The target was peptide deformylase 2.

Target sequence: MAVKKIVQIGHEALKKVSEPVKDVNEVKGLIQDLKDTLATVEGIGLAAPQIAVNKRVVYINFGDGENEYVLINPEVTGVSKETYEDYEGCLSYVMHEGLVERPRAVRIQALNEKGELKVYEAQDLLARCFLHEIDHLEGIMYVDRAKEMYELVEK

Starting minibinder sequence: MKVKVELEKAKKKFPRILGKEEKEFREYLNKYLKENGMTPDSEMSAGEFLQVFFDFQKAVVREVYGLKNGKKILVN

Predicted complex (target, then binder):
């Protein structure tokens, strides 16, 4: 159980293509670290590169008791033709957002914590979250896709 | 789940923001519900609820500055 530092834009780990997981048992500690770390911040998703570990592991939790996902070696297997623009932020680039166009719906496949292959179909925010987090595994941040960038300031 | 249940879950997930701005968010949410023919007992997905909450932060809680050509321009 460990809360890890979330590395910020510019950090080398965020720029690397992450390595596949060969044995899900080797990443149980990493999965717990992602869960522990996300629980301490006001975000809904966290990828392993954001805690300086270049493994293909993503954790998503909307805090609603229903939308919680551990994704190991996720792959996008389909996207809708329809796209839409919406704002995205990232725990690795605090107080900034970008306007990013993404598919409305996606299909992905990934191993779960037990090593079972699962297929997920998602739309709207969850689809955007899946794509955002999977991008981190490719060394891509939303700023690389954004049409416009914004700085947020607490009033 | 019901909007009112999603609100209670969000208060646990985002305690800093909703601990400070809950009244303002309830007003924003009620306006959204009315405009969409809904009530706190209506069903809403977690994704839709979270989107309303994130929109609230930009519209009400935070100043938003466009960043273009090295300049910062207020947009809300």
């Amino acid at each position: 159980m460990a809360v890890k530092k979330i590395v910020q834009i510019g950090h080398e780990a965020l720029k690397k293509v992450s390595e596949p997981v060969k044995d899900v048992n080797e990443v149980k500690g990493l999965i717990q670290d992602l869960k522990d770390t996300l629980a301490t911040v006001e975000g809904i998703g966290l990828a392993a590169p954001q805690i300086a570990v270049n493994k293909r592991v993503v954790y998503i939790n909307f805090g609603d008791g229903e939308n919680e996902y551990v994704l190991i070696n996720p792959e996008v297997t389909g996207v809708s033709k329809e796209t839409y623009e919406d704002y995205e932020g990232c725990l690795s680039y605090v107080m900034h957002e970008g306007l990013v166009e993404r598919p409305r719906a996606v299909r992905i496949q990934a191993l779960n914590e037990k090593g079972e292959l699962k297929v997920y179909e998602a739309q709207d925010l969850l689809a955007r979250c899946f794509l955002h987090e999977i991008d981190h595994l490719e060394g891509i941040m939303y700023v690389d896709r954004a049409k416009e960038m914004y700085e947020l300031v607490e009033k | 789940m019901k909007v009112k249940v999603e609100l209670e879950k969000a208060k646990k997930k985002f305690p800093r923001i909703l601990g400070k701005e809950e009244k303002e968010f309830r007003e924003y949410l009620n306006k959204y519900l009315k405009e969409n023919g809904m009530t706190p007992d209506s069903e809403m997905s977690a994704g839709e609820f979270l989107q309303v909450f994130f929109d609230f932060q930009k519209a009400v809680v935070r100043e938003v500055y466009g960043l273009k050509n090295g300049k910062k321009i207020l947009v809300n």

All structures and effects came from computing and comparing predicted interfaces, and none was measured.

## Mutant 1: K13D and E63A

In the starting binder, Lys13 in helix 1 hydrogen-bonded to the backbone of target Gly43 and lay against Gly63. Binder Glu63, in strand 1, paired backbones with target Val153 and rested on Lys155. The mutant carrying K13D and E63A was predicted to bind far worse than the parent sequence. It could not be placed reliably on the target, and neither substitution could be blamed alone.

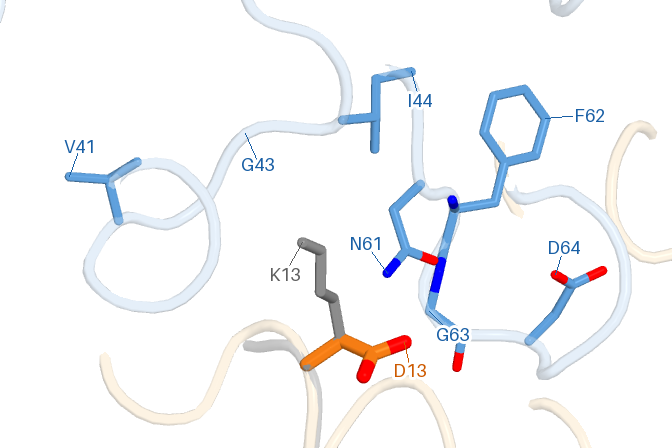
K13D overlaid on the parent's pose near target Gly43, Asn61 and Gly63, with the old side chain gray, the new one orange and target residues blue. Each close-up shows one of several predicted models, with close polar atoms joined by dashes; a bond that most other predictions lack is treated as absent in the text.

## Mutant 2: L67P

Binder Leu67, in strand 1, made a backbone hydrogen bond with target Met149 and nestled against Met149, Tyr150 and Glu151. Under L67P, predicted affinity fell sharply, and no dependable complex emerged. Proline lacks an amide hydrogen and restricts the backbone, so it probably disrupted the pairing of the two strands.

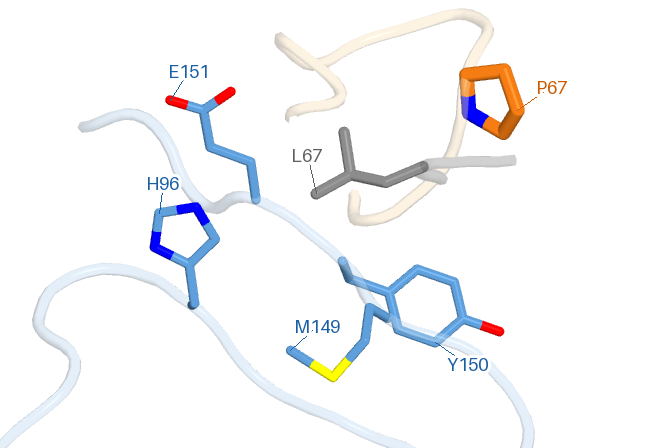
L67P overlaid on the parent's pose beside target Met149, Tyr150 and Glu151.

## Mutant 3: L50Y and L67S

L50Y replaced a helix 3 leucine that touched target Phe62 and Leu125, while L67S replaced the leucine lying along target Met149 to Glu151. Binding dropped steeply, per the model, leaving the binder's position uncertain. Tyrosine may have crowded one site, or serine may have offered too little nonpolar surface at the other.

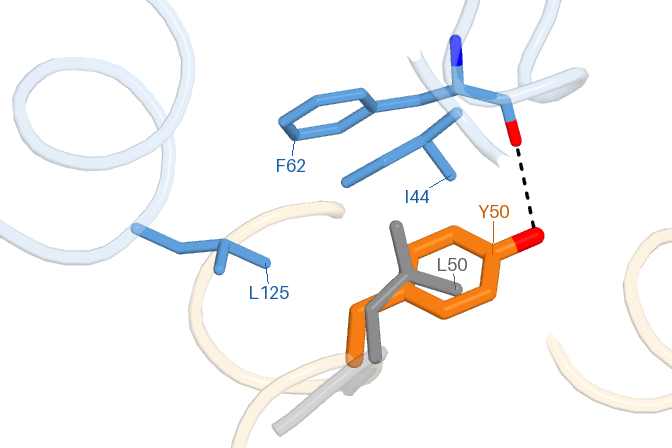
L50Y with target Ile44, Phe62 and Leu125.

## Mutant 4: P15Y

Pro15, at the start of the binder's helix 2, only grazed target Glu42. Here P15Y greatly lowered predicted binding and gave no trustworthy arrangement. So faint a contact did not explain the loss, though proline's rigidity may have helped shape the turn into the helix.

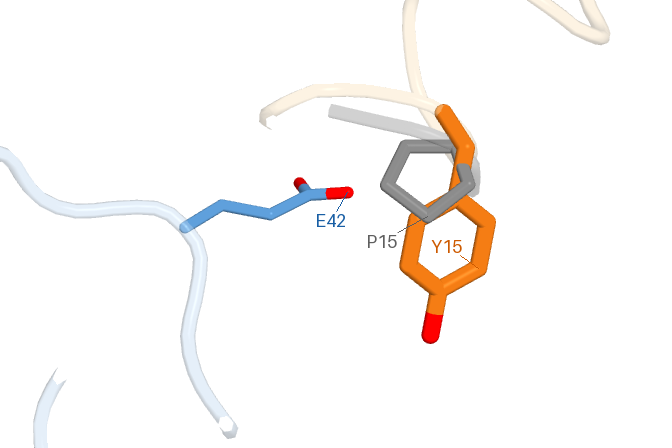
P15Y beside target Glu42.

## Mutant 5: R62D

Arg62, in the binder's strand 1, lay across target Met95 and Leu152. With R62D in place, the binder was expected to bind far worse, and its new contacts could not be assigned. Arginine's long hydrocarbon stem can cover nonpolar neighbors, whereas aspartate probably brought a charge close to them while covering little.

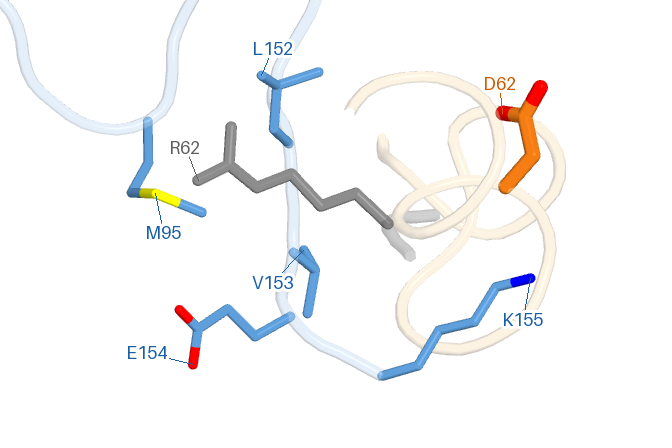
R62D overlaid on the parent's pose near target Met95, Leu152 and Glu154.

## Mutant 6: K13T and E63F

K13T shortened the binder lysine that reached the backbone of target Gly43, and E63F put an aromatic ring in place of the glutamate beside target Lys155. This mutant fell far short of the parent sequence in modelled binding. No convincing docked structure resulted, and the effects of the two substitutions could not be separated.

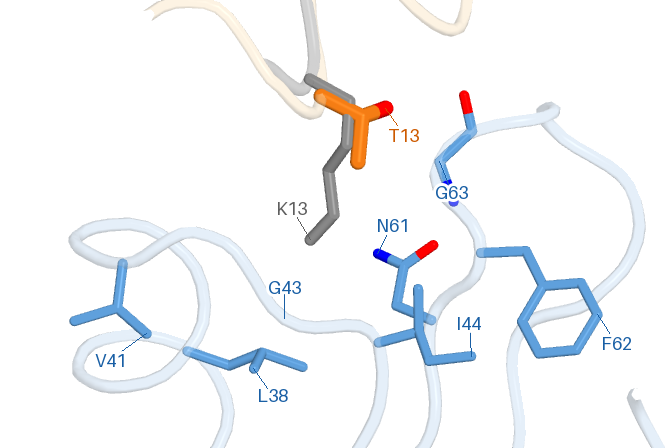
K13T among target Gly43, Asn61 and Gly63.

## Mutant 7: G66P

Binder Gly66 sat in strand 1, just brushing target Met149 and Tyr150. Under G66P, computed affinity moved downward, and the bound geometry was unresolved. Both flanking binder residues, Tyr65 and Leu67, had made backbone hydrogen bonds with the target, so a proline between them plausibly bent the strand out of alignment.

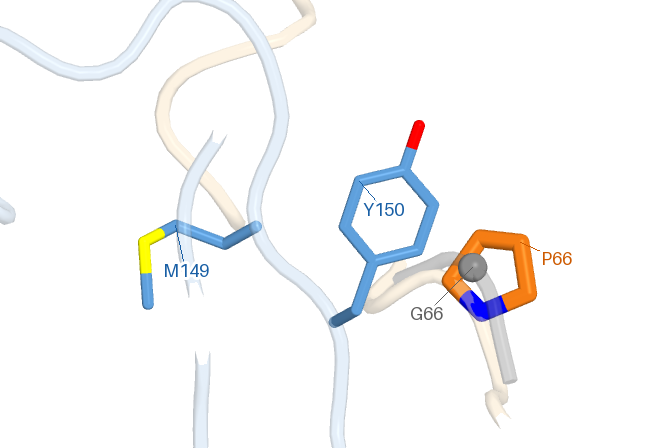
G66P next to target Met149 and Tyr150.

## Mutant 8: E63R

E63R reversed the charge of the strand 1 glutamate that paired with target Val153 and leaned on Lys155. Binding dropped heavily in the prediction, with no reliable placement. Although the glutamate had shown no salt bridge, a positive side chain may have been unwelcome so near the target's lysine.

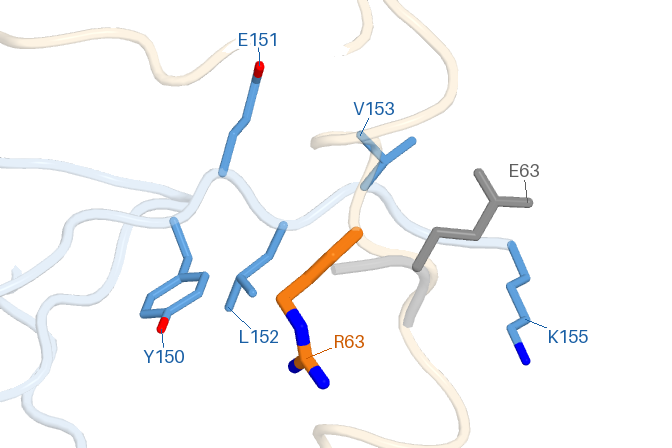
E63R overlaid on the parent's pose near target Glu151, Val153 and Lys155.

## Mutant 9: F14L

Phe14, in the loop between the binder's first two helices, rested against target Glu42. Here F14L lowered predicted binding by a wide margin, and the model settled on no clear complex. Leucine is also hydrophobic, which suggested that the size or flat shape of the ring mattered.

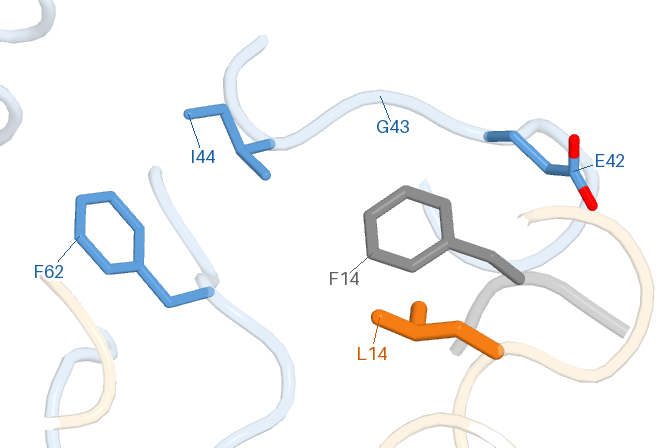
F14L overlaid on the parent's pose by target Glu42, Gly43 and Ile44.

## Mutant 10: G47Y

Gly47, in the binder's helix 3, made only glancing contact with target Phe62 and Leu125. With G47Y in place, much weaker binding was expected, and no contacts could be read with confidence. Glycine probably let the helix approach closely, leaving no room for a large ring.

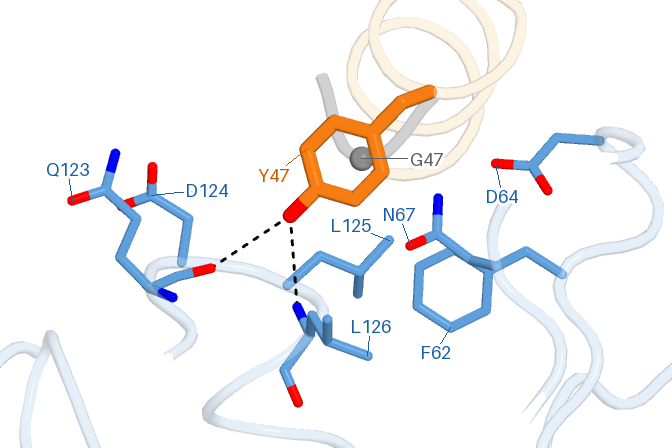
G47Y with target Phe62, Asp64 and Leu125.

## Mutant 11: L50M

L50M made a conservative change to the helix 3 leucine seated on target Phe62 and Leu125. The mutant was predicted to underperform the parent sequence severely, and its docking was uncertain. This hydrophobic patch may prefer leucine's compact, branched shape to a longer, more flexible side chain.

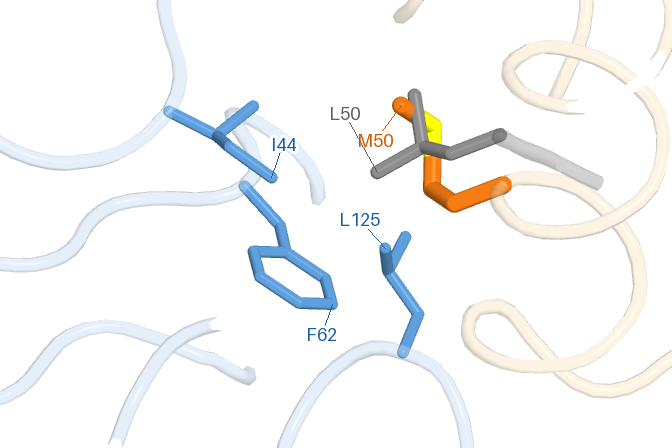
L50M overlaid on the parent's pose against target Ile44, Phe62 and Leu125.

## Mutant 12: E63D

E63D kept the negative charge beside target Val153 and Lys155 but shortened the binder side chain by one carbon. Predicted affinity moved downward, though less than with arginine, and again no firm structure emerged. Together the two single substitutions suggested that both the charge and the reach of glutamate were useful. The starting design remained the parent sequence.

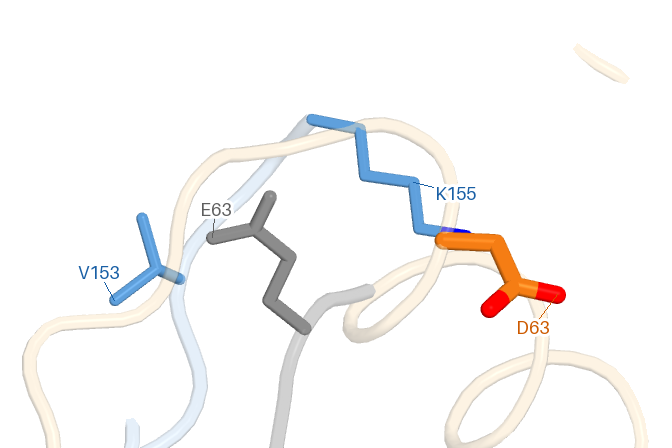
E63D overlaid on the parent's pose beside target Val153 and Lys155.

## Mutant 13: R62Y

R62Y exchanged the strand 1 arginine covering target Met95 and Leu152 for an aromatic residue. Binding rose greatly, per the model. Tyr62 kept both contacts and extended to target Val153 and Glu154, although binder Val61 lost its backbone hydrogen bond with target Lys155. A broad, uncharged ring probably covered this largely nonpolar surface better than arginine, and far better than the short aspartate. This mutant became the parent sequence.

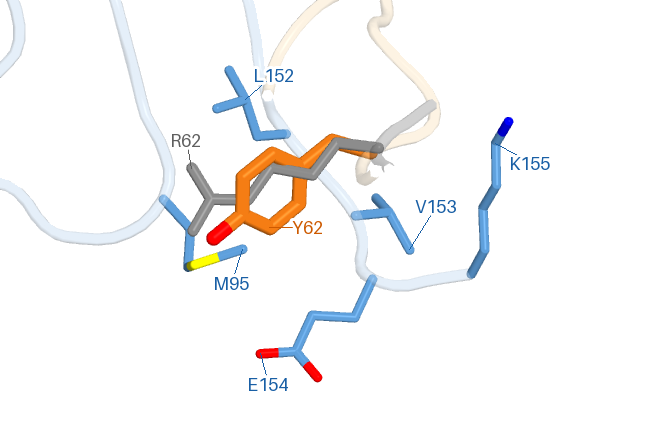
R62Y against target Met95, Leu152, Val153 and Glu154.

## Mutant 14: K58R

Lys58, in the binder's helix 3, touched target Tyr87 and Glu97 and formed a salt bridge with the latter. Here K58R raised predicted binding. Arg58 retained the salt bridge and the contact with Tyr87 but found no new partner, so the contacts alone did not explain the gain. Its flat guanidinium group may have been better suited to a site combining an aromatic ring and a carboxylate. K58R was carried forward alongside R62Y.

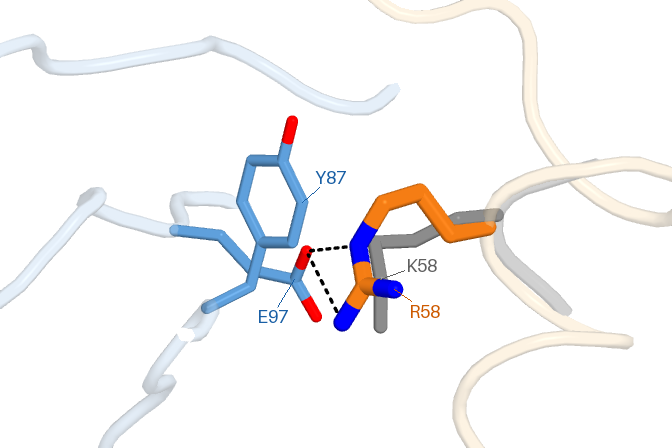
K58R with target Tyr87 and Glu97.

## Mutant 15: R16H

In the new parent sequence, Arg16 of helix 2 hydrogen-bonded through its backbone to target Glu42 and formed a salt bridge with target Glu154. With R16H in place, the binder was expected to bind about as well. His16 kept the backbone bond and lost the salt bridge, suggesting that this charge pair contributed little. The substitution was not retained.

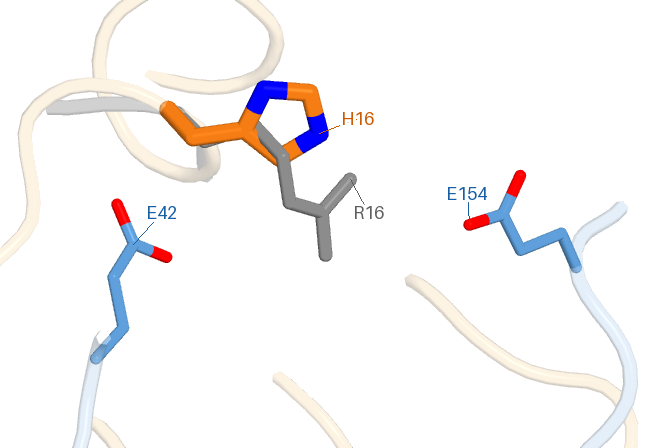
R16H near target Glu42 and Glu154.

## Mutant 16: E21Y and G66L

Binder Glu21, in helix 2, had no lasting contact with the target, and Gly66 in strand 1 only skimmed target Met149 and Tyr150. The mutant carrying E21Y and G66L outperformed the parent sequence in predicted binding. Tyr21 lay against target Glu154 and hydrogen-bonded both to it and to the backbone of Lys155. Leu66 settled onto target Glu148 and Tyr150, and binder Val61 gained a contact with target Glu154.

Tyrosine plausibly suited an acidic neighbor better than glutamate had, while leucine could add surface without proline's backbone restrictions. Neither was tested alone, so the credit could not be divided. Both joined the parent sequence.

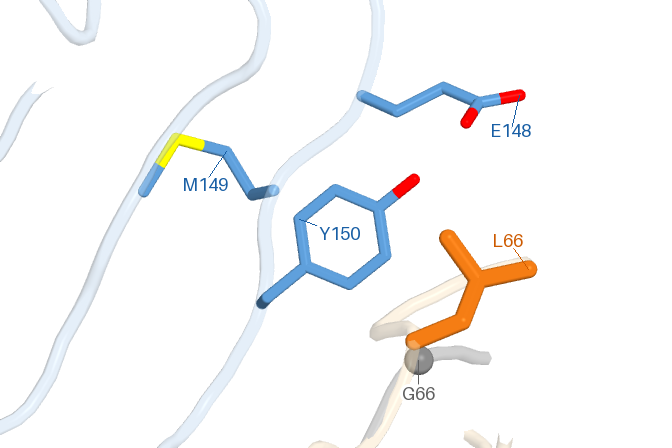
G66L beside target Glu148, Met149 and Tyr150.

## Mutant 17: F14H and V64I

The binder's loop residue Phe14 touched target Glu42, and Val64 in strand 1 contacted target Tyr150 and Leu152. Under F14H and V64I, computed affinity declined. His14 still met Glu42, but Ile64 kept only Tyr150. Binder Lys13 and Tyr21 also lost hydrogen bonds to the backbones of target Asn61 and Lys155, respectively. Either the more polar ring or the bulkier strand residue might have shifted the fit, and neither was kept.

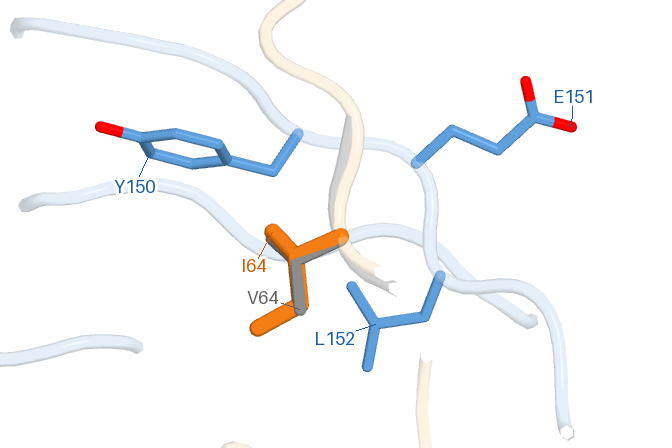
V64I with target Tyr150, Glu151 and Leu152.

## What the target wanted from a binder

The best design carried E21Y, K58R, R62Y and G66L. Its interface was modelled with confidence, and it was predicted to bind far better than the starting binder.

Final sequence: MKVKVELEKAKKKFPRILGKYEKEFREYLNKYLKENGMTPDSEMSAGEFLQVFFDFQRAVVYEVYLLKNGKKILVN

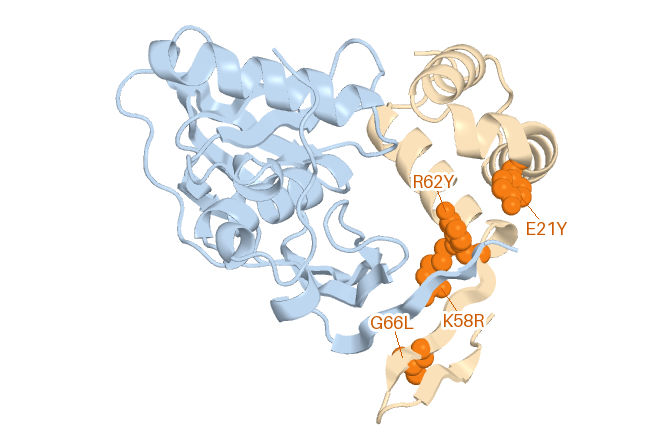
The whole final complex, with the target pale blue, the binder pale orange and the side chains that differ from the start as orange spheres.

The predictions favored a binder strand running along target Met149 to Lys155, held in the final design by backbone hydrogen bonds from Val61, Glu63, Tyr65 and Leu67. On that strand they preferred an aromatic ring at position 62 over target Met95 and Leu152, and glutamate at 63 beside target Lys155. Valine at 64 and leucines at 66 and 67 supplied nonpolar contacts around target Tyr150. Leu66 was supported only together with Tyr21, which reached target Glu154 and Lys155 from helix 2.

In helix 3, the predictions favored glycine at 47 and leucine at 50, facing target Phe62 and Leu125, and arginine at 58 by target Tyr87 and Glu97. Near the target's Glu42 loop they favored keeping binder Phe14 and Pro15, and possibly Lys13, which was never changed alone. Position 16 accepted either arginine or histidine.

The predictions argued against proline in the pairing strand, aspartate at 62, a shorter or positive side chain at 63, and bulk at 47. They also disfavored the seemingly mild F14L and L50M, suggesting that those sites needed a particular shape as well as hydrophobicity.